Substitutions in an antibody against a cold-shock domain protein

A lysine stands at the start of a strand in the target, a CSD domain-containing protein from Nitrobacteraceae, between an acidic loop and a patch of phenylalanines. The starting antibody Fv meets it with two aspartates and a tyrosine. Every structure and binding outcome described here is computed, not measured.

Target: MYTGTLVKYLDKRGFGFIAIGAGTDDDRAFFVHISELQKAGVDIPRVGEEFLFDVAEREDGKTRAINLRAL

Starting antibody: VH: EVQLQQSGPELVQPGASVKISCKTSGYTFTNFSMHWVKQSHGKSLEWIGGILVKNDRTSYKQSFKDKATLTVDKSSSTAYMELNSLTSEDSAVYYCATLGLRYWGQGTLVTVSA VL: DILLTQSPAILSVSPGERVSFSCRASQSIDVDLHWFQQRINGSPRLLIEYAEFLASGIPSRFSGSGSGTDFTLTINSVESEDIADYYCQQDDGLPYTFGSGTKLEIK

The predicted pose of the binder on its target:
């Protein structure tokens, strides 16, 4: 379970990035699809919104944010 | 700061093996996979494989399955790649990379002499 | 394996010019296309993730576009520090693959 901030979002394509430690030397950002934001009750995503989330990992280690909850 | 420090250059004879190390710092080693990439002189990059550090699960490009072996030492936050049965075609720079391919080591030159 | 074809092999431009790099995939990879810079004697450096997202610390003169099979990296106003090789890379499927690269030269 991580806490992160939506730092980028593409309306037309329906995805963005949630970053842990935004504004620090840590630039760990995770891809998030609009469907995860909608499950968290966010219809219109805005940069700066904060979430609790889990990271899913594909068999090759590629990651994405899942199980979002708005803070 | 995320840092990946690779072992130094290797000059080896055909048929030998080499083990390249990639020591990491600045992030939680077990949270992210480690990937290895080959770059032959003047040529493009080629993904060799990756290892999920948490459980040692590996994936390899088919052409490297019998050539490369990926391992990790969690206690020292170090990843390794062993290349066996070396030929001149294995002469290249080899990179480790993590958080996907976001952070890269400095590369390790392997030269297989005739 | 998913083939990434980069064109042209060499771009030669003057400082301040706008340049574009092309990458074509042999099948749709949606937006799973990433761009890397490699300076002489350097390691690859991530520039763009997921076709369009500028990586942390990368100057805003870099941008990316595309989806499916056709992708473009653009430098709005080339600077001398941009002399490098540029590679596209996909992770839509295994194995990960890279394009053959485009060399950027500054006149």
């Amino acid at each position: 379970m991580y806490t992160g901030t939506l730092v980028k979002y593409l309306d037309k394509r329906g995805f963005g990035f949630i970053a842990i430690g935004a504004g620090t030397d840590d630039d760990r950002a995770f891809f998030v699809h609009i469907s995860e934001l909608q499950k968290a009750g966010v219809d219109i995503p805005r940069v700066g919104e904060e979430f609790l989330f889990d990271v899913a990992e594909r068999e090759d280690g590629k990651t994405r944010a899942i199980n979002l909850r708005a803070l | 700061e995320v840092q990946l420090q690779q072992s130094g250059p290797e000059l080896v004879q055909p048929g030998a093996s080499v083990k390249i190390s990639c020591k990491t710092s600045g992030y939680t080693f077990t949270n992210f996979s480690m990937h290895w990439v080959k770059q032959s002189h003047g040529k493009s990059l080629e993904w060799i494989g990756g290892i999920l550090v948490k459980n040692d699960r590996t994936s390899y490009k088919q052409s490297f399955k019998d050539k490369a072996t990926l391992t990790v030492d969690k206690s020292s936050s170090t990843a390794y790649m062993e290349l066996n049965s070396l030929t001149s075609e294995d002469s290249a720079v080899y990179y480790c990379a993590t958080l996907g391919l976001r952070y890269w080591g400095q590369g390790t030159l392997v030269t297989v002499s005739a | 394996d998913i083939l990434l074809t980069q064109s042209p092999a060499i771009l030669s431009v003057s400082p301040g010019e706008r340049v574009s790099f092309s990458c074509r995939a042999s099948q749709s990879i949606d937006v799973d296309l990433h761009w890397f810079q490699q300076r002489i004697n350097g390691s690859p450096r991530l520039l763009i993730e997921y076709a369009e997202f500028l990586a942390s610390g990368i100057p805003s003169r870099f941008s990316g576009s595309g989806s499916g099979t056709d992708f473009t990296l653009t430098i709005n106003s080339v600077e001398s520090e941009d002399i490098a090789d540029y590679y596209c890379q996909q992770d839509d499927g295994l194995p990960y693959t890279f394009g053959s690269g485009t060399k950027l030269e500054i006149k």

Numbering runs sequentially along each chain, making that lysine K62. Antibody residues are marked heavy or light, and unmarked residues belong to the target.

Trial 1 changes heavy F to Q at position 32, in CDR-H1, and predicted affinity is higher. The phenylalanine rests against target R28, whereas the glutamine finds no lasting partner. Heavy L99 gains contact with D27, so the benefit may be indirect. This becomes the running best.

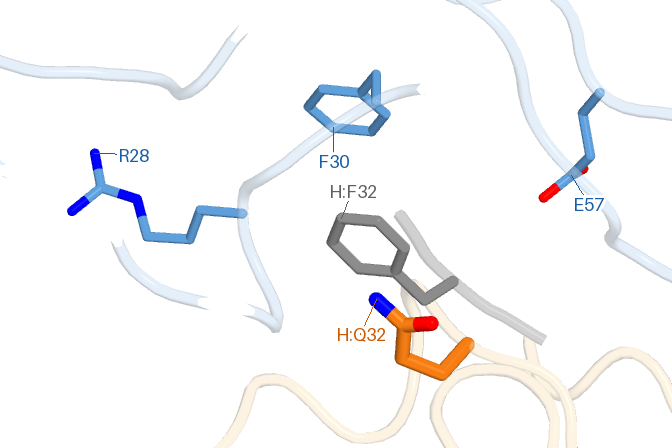
Heavy F to Q at position 32, with the old side chain gray, the new one orange, and target R28, F30 and E57 blue. The close-ups each come from a single predicted structure, whose polar contacts are dashed; the text counts only contacts that most of the models share.

Trial 2 combines heavy Q to F at position 32 with heavy L to I at position 99, in CDR-H3. The predicted effect is negative. Heavy L99 touches D27 beforehand, but the variant cannot be placed reliably, so contacts offer no explanation. Neither substitution is kept.

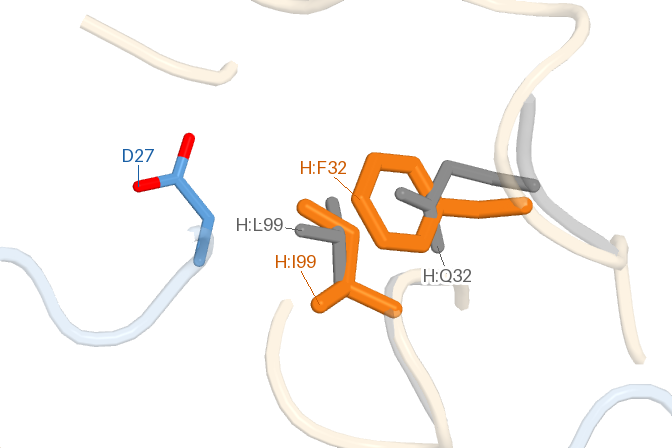
Heavy Q to F at position 32 and L to I at position 99, with target D27.

In trial 3, light D to Y at position 32 and light L to V at position 54 lower predicted affinity and are dropped. A salt bridge to K62 gives way to a glancing contact with F31, light 54 loses its backbone hydrogen bond to K8, and light Y50 leaves K62. Removing a countercharge from that lysine is a plausible cost.

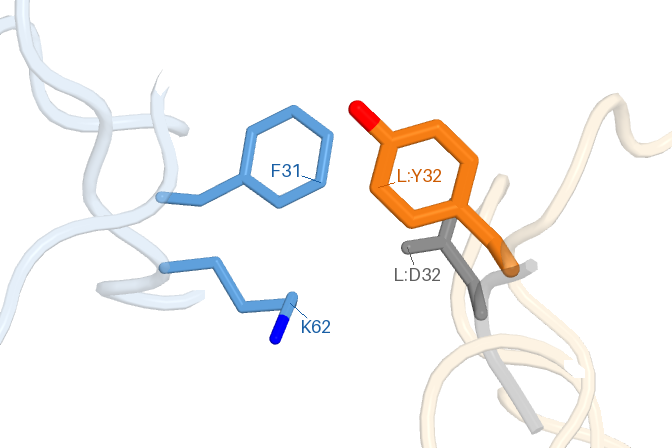
Light D to Y at position 32, with target F31 and K62.

Trial 4, heavy R to K at position 102, leaves predicted affinity about the same. The lysine forms a salt bridge with D26, which the arginine lies against, but packing lost at D60 and K62 may offset this. The arginine stays.

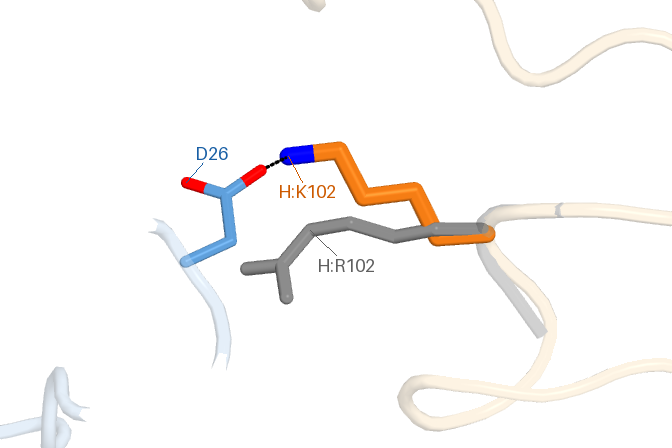
Heavy R to K at position 102, with target D26.

Trial 5 alters CDR-L2 with light F to L at position 53 and light S to N at position 56. The predicted effect is neutral, and neither is kept. The smaller leucine retains K8, L10 and F17 but not F15, while the asparagine gives up only a faint touch on D26. A ring at light 53 seems dispensable.

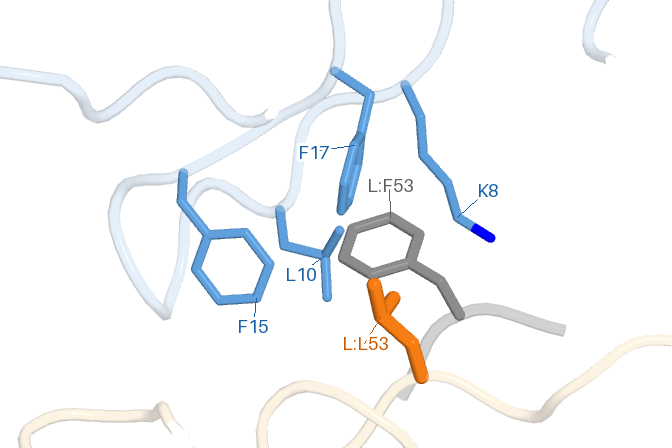
Light F to L at position 53, with target K8, L10, F15 and F17.

Trial 6 makes heavy L to A at position 52 and heavy R to L at position 102. Predicted affinity is far lower, and the running best stands. No dependable model of the complex emerges. Alanine may be too short to cover D60 and G61 as heavy L52 does, and the second substitution removes a positive charge beside D26.

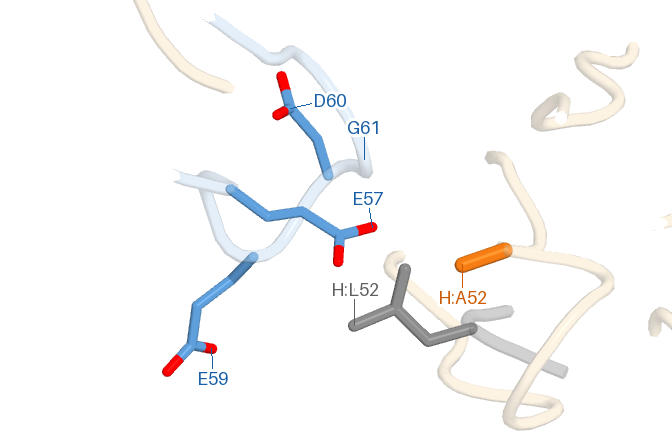
Heavy L to A at position 52, with target E57, E59, D60 and G61.

For trial 7, light Y to D at position 50 with light S to N at position 56, the predicted effect is strongly negative. Both are discarded. The tyrosine lies against F15, F17, F31 and K62, while the variant's placement is uncertain. Since light N56 is tolerated in trial 5, the likelier cause is a small, charged side chain facing the phenylalanines.

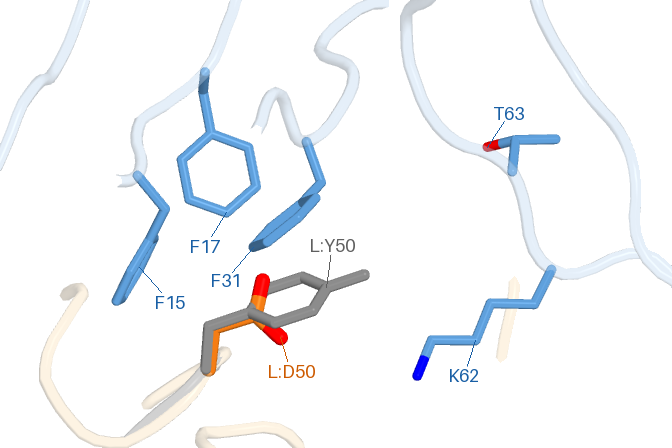
Light Y to D at position 50, with target F15, F17, F31 and K62.

Trial 8 pairs heavy G to P at position 100 with light L to T at position 94. Predicted affinity is higher, and both carry forward. The threonine keeps the leucine's contact with D60. Neither glycine nor proline steadily touches the target, but proline may stiffen CDR-H3. Heavy L99 moves from D27 to G61, heavy N31 meets R28, and heavy H35 hydrogen-bonds to the D60 backbone.

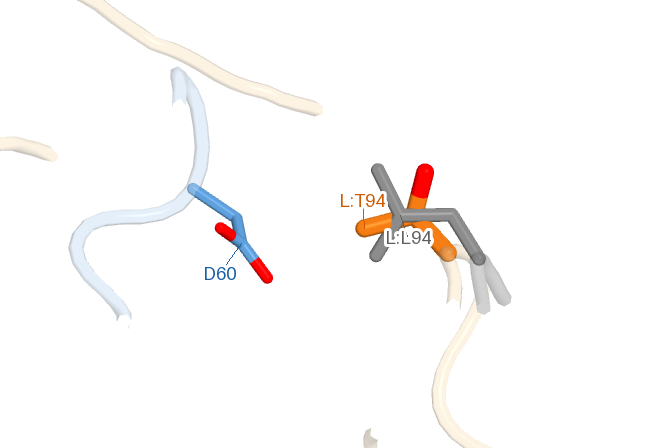
Light L to T at position 94, with target D60.

Trial 9 brings light E to N at position 52 and light Y to H at position 96, with little change in predicted affinity. The asparagine keeps L10 but loses the salt bridge to R13, and the histidine preserves the hydrogen bond to D60 without the tyrosine's packing. That salt bridge appears nonessential. The running best is unchanged.

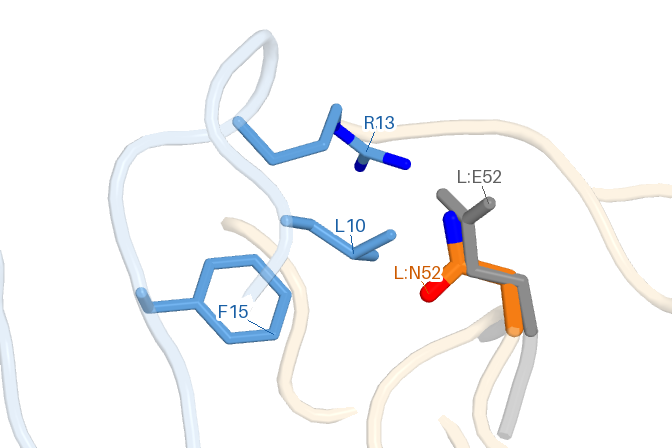
Light E to N at position 52, with target L10, R13 and F15.

In trial 10, heavy S to M at position 33 and light Y to W at position 96 give much lower predicted affinity and are set aside. Both larger side chains press on D60, the antibody shifts, and heavy H35 and heavy L52 lose their hold on that residue. Despite new hydrogen bonds from heavy R57, the loop may be overcrowded.

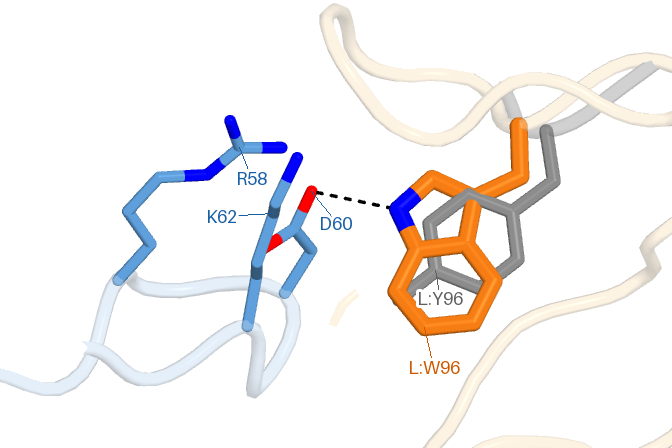
Light Y to W at position 96, with target R58, D60 and K62.

Trial 11 makes light F to M at position 53 and light Y to R at position 96. The predicted effect is neutral, so neither stays. Methionine covers the same residues as the phenylalanine. The arginine forms a salt bridge with D60 but sits near target R58, where repulsion may cancel the gain.

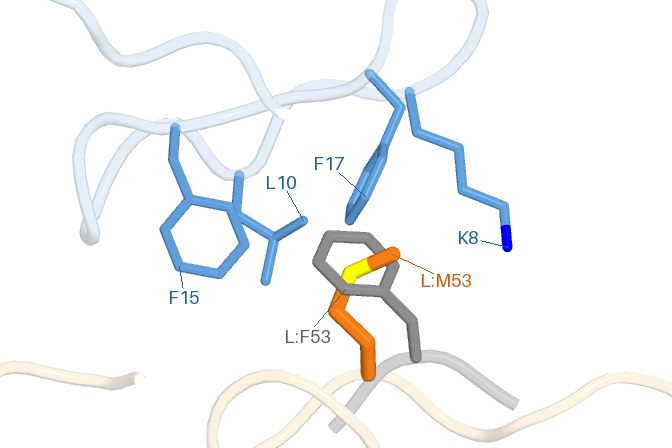
Light F to M at position 53, with target K8, L10, F15 and F17.

Trial 12 joins heavy T to Y at position 28 with light D to Q at position 91. Predicted affinity is far lower, and both are dropped. The tyrosine merely grazes D27, losing the threonine's hydrogen bonds to D25 and D26. The glutamine offers K62 a neutral hydrogen bond in place of a salt bridge. Either loss could matter.

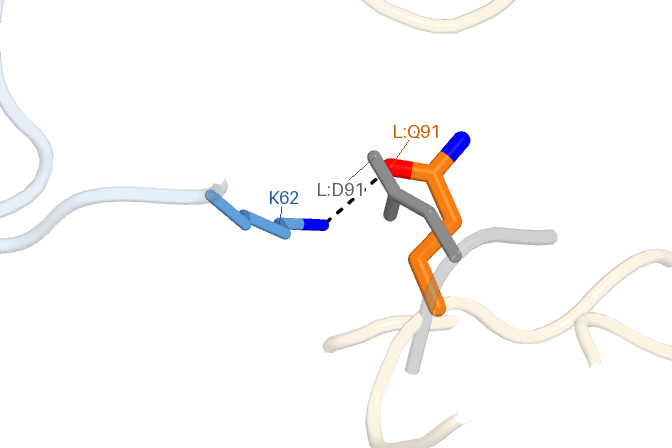
Light D to Q at position 91, with target K62.

Trial 13 makes heavy D to G at position 56, heavy P to G at position 100 and light T to L at position 94. The predicted effect is negative, and the running best holds. Although the leucine reaches E59 as well as D60, the contacts of heavy N31 and heavy H35 gained in trial 8 vanish. Neither substituted heavy position steadily touches the target, so added loop flexibility may be responsible.

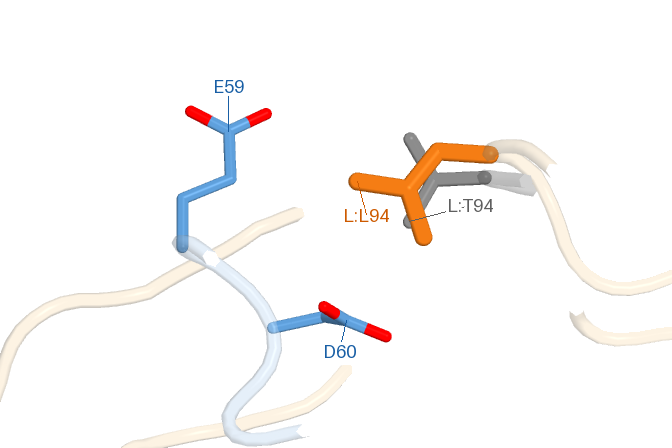
Light T to L at position 94, with target E59 and D60.

Trial 14 combines heavy L to M at position 52, light V to Q at position 31 and light Y to H at position 96. Higher predicted affinity makes this the running best. The methionine stays on D60 and G61 but leaves E57, the glutamine adds F31 to the valine's contact with F15, and the histidine keeps the hydrogen bond to D60. Wider coverage of the phenylalanines may contribute.

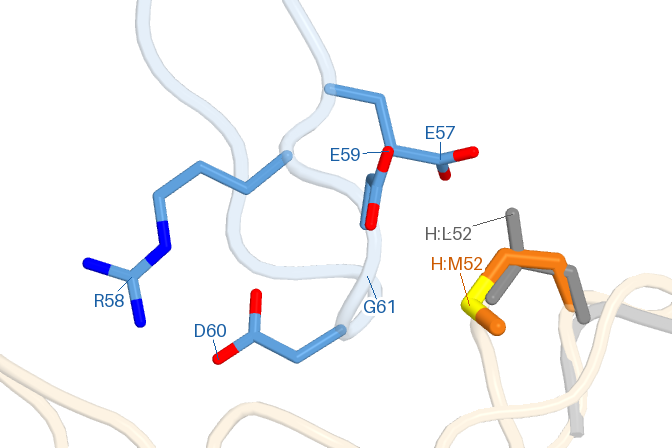
Heavy L to M at position 52, with target E57 through G61.

With heavy M to L at position 52 and light A to H at position 55, trial 15 has a negative predicted effect and is not retained. The leucine trades D60 for E57, while light 55 has no stable partner either way. Flexible methionine may follow this target loop better than branched leucine does.

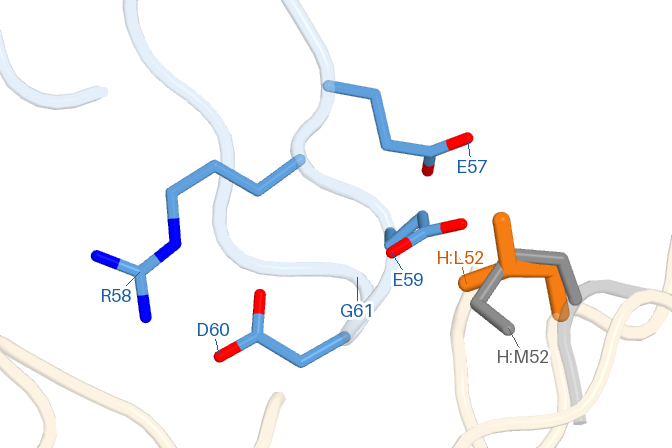
Heavy M to L at position 52, with target E57 through G61.

Trial 16 makes light F to L at position 53 and light A to K at position 55. The predicted effect is positive, and both are kept. Unlike alanine, the lysine reaches D27, forming a salt bridge and a hydrogen bond to its backbone, while the leucine retains only F17. The antibody repositions, bringing heavy Q32 onto R28 and pulling heavy T28 off D25 and D26. The new charge pair plausibly outweighs the losses.

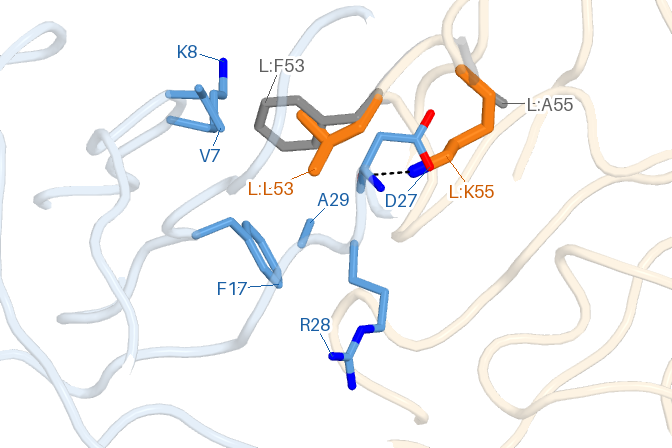
Light F to L at position 53 and A to K at position 55, with target K8, F17 and D27.

In trial 17, light A to V at position 51 and light E to N at position 52 give higher predicted affinity and join the running best. The valine brushes K8, and the asparagine replaces a salt bridge to K8 with a hydrogen bond. Light Q31 also bonds to K8, light D30 meets F15, and light E49 bonds to the A29 backbone. The same asparagine brings no gain in trial 9, so the valine or the altered surroundings may matter.

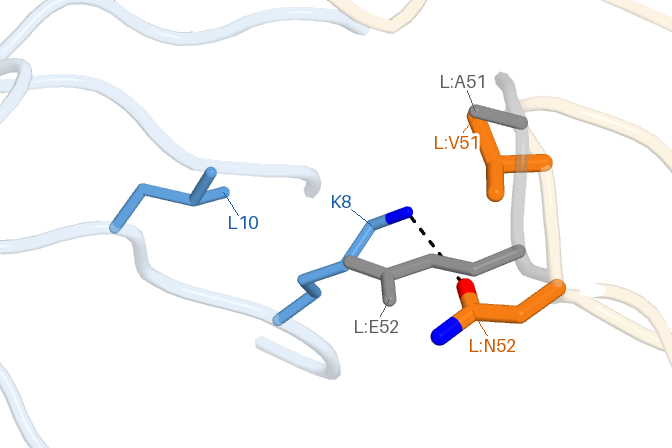
Light A to V at position 51 and E to N at position 52, with target K8 and L10.

Trial 18 makes heavy Q to F at position 32, heavy M to L at position 52 and light N to E at position 52. Predicted affinity is far lower, and none is kept. Heavy 32 moves from R28 to F30, and light 52 leaves K8 for a salt bridge with R13. The leucine holds only E57, losing E59, D60 and G61, and heavy L99 leaves G61 and K62. Thinner coverage of this stretch probably contributes.

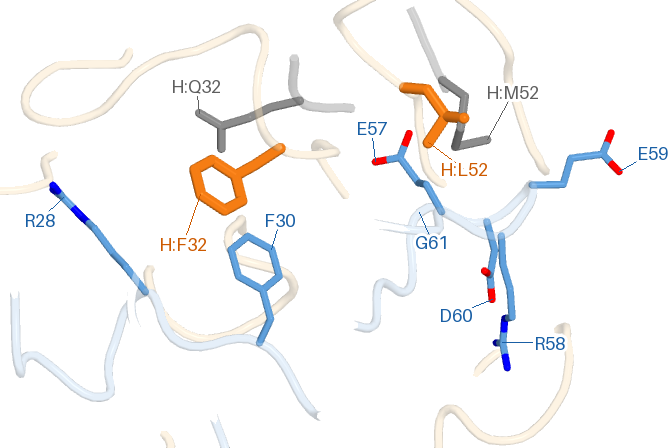
Heavy Q to F at position 32 and M to L at position 52, with target R28, F30 and E57 through G61.

The best design overall comes from trial 17, with far higher predicted affinity than the start. It carries heavy Q32, M52 and P100, and light Q31, V51, N52, L53, K55, T94 and H96.

Final antibody: VH: EVQLQQSGPELVQPGASVKISCKTSGYTFTNQSMHWVKQSHGKSLEWIGGIMVKNDRTSYKQSFKDKATLTVDKSSSTAYMELNSLTSEDSAVYYCATLPLRYWGQGTLVTVSA VL: DILLTQSPAILSVSPGERVSFSCRASQSIDQDLHWFQQRINGSPRLLIEYVNLLKSGIPSRFSGSGSGTDFTLTINSVESEDIADYYCQQDDGTPHTFGSGTKLEIK

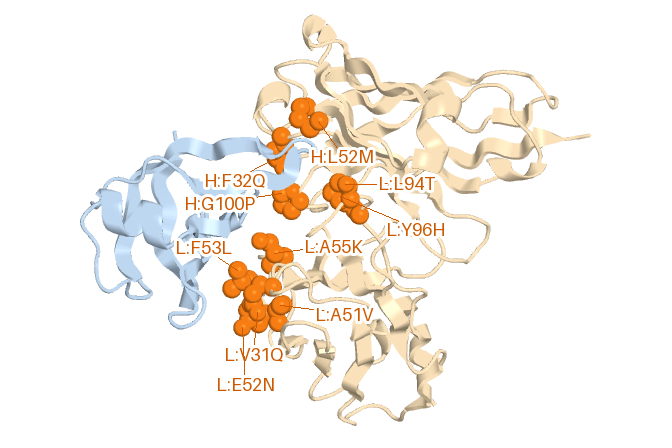
The final complex, with the target pale blue, the antibody pale orange and side chains that differ from the start as orange spheres.

Against this target, the predictions favor acids at light 32 and light 91 to pair with K62, and an aromatic ring at light 50 between that lysine and the phenylalanine patch. Around D60, they favor flexible methionine at heavy 52, compact threonine at light 94 and a hydrogen-bond donor such as histidine at light 96. Target D27 suits positive charges at light 55 and heavy 102, K8 suits amides at light 31 and light 52, and R28 rests against glutamine at heavy 32 and proline at heavy 100. Light 53 accepts several hydrophobic side chains.

The predictions disfavor neutralizing the partners of K62, placing an acid at light 50, shortening heavy 52, and enlarging heavy 33 and light 96 together. Most of these preferences are inferred from combined substitutions, and only the glutamine at heavy 32 shows a predicted gain on its own.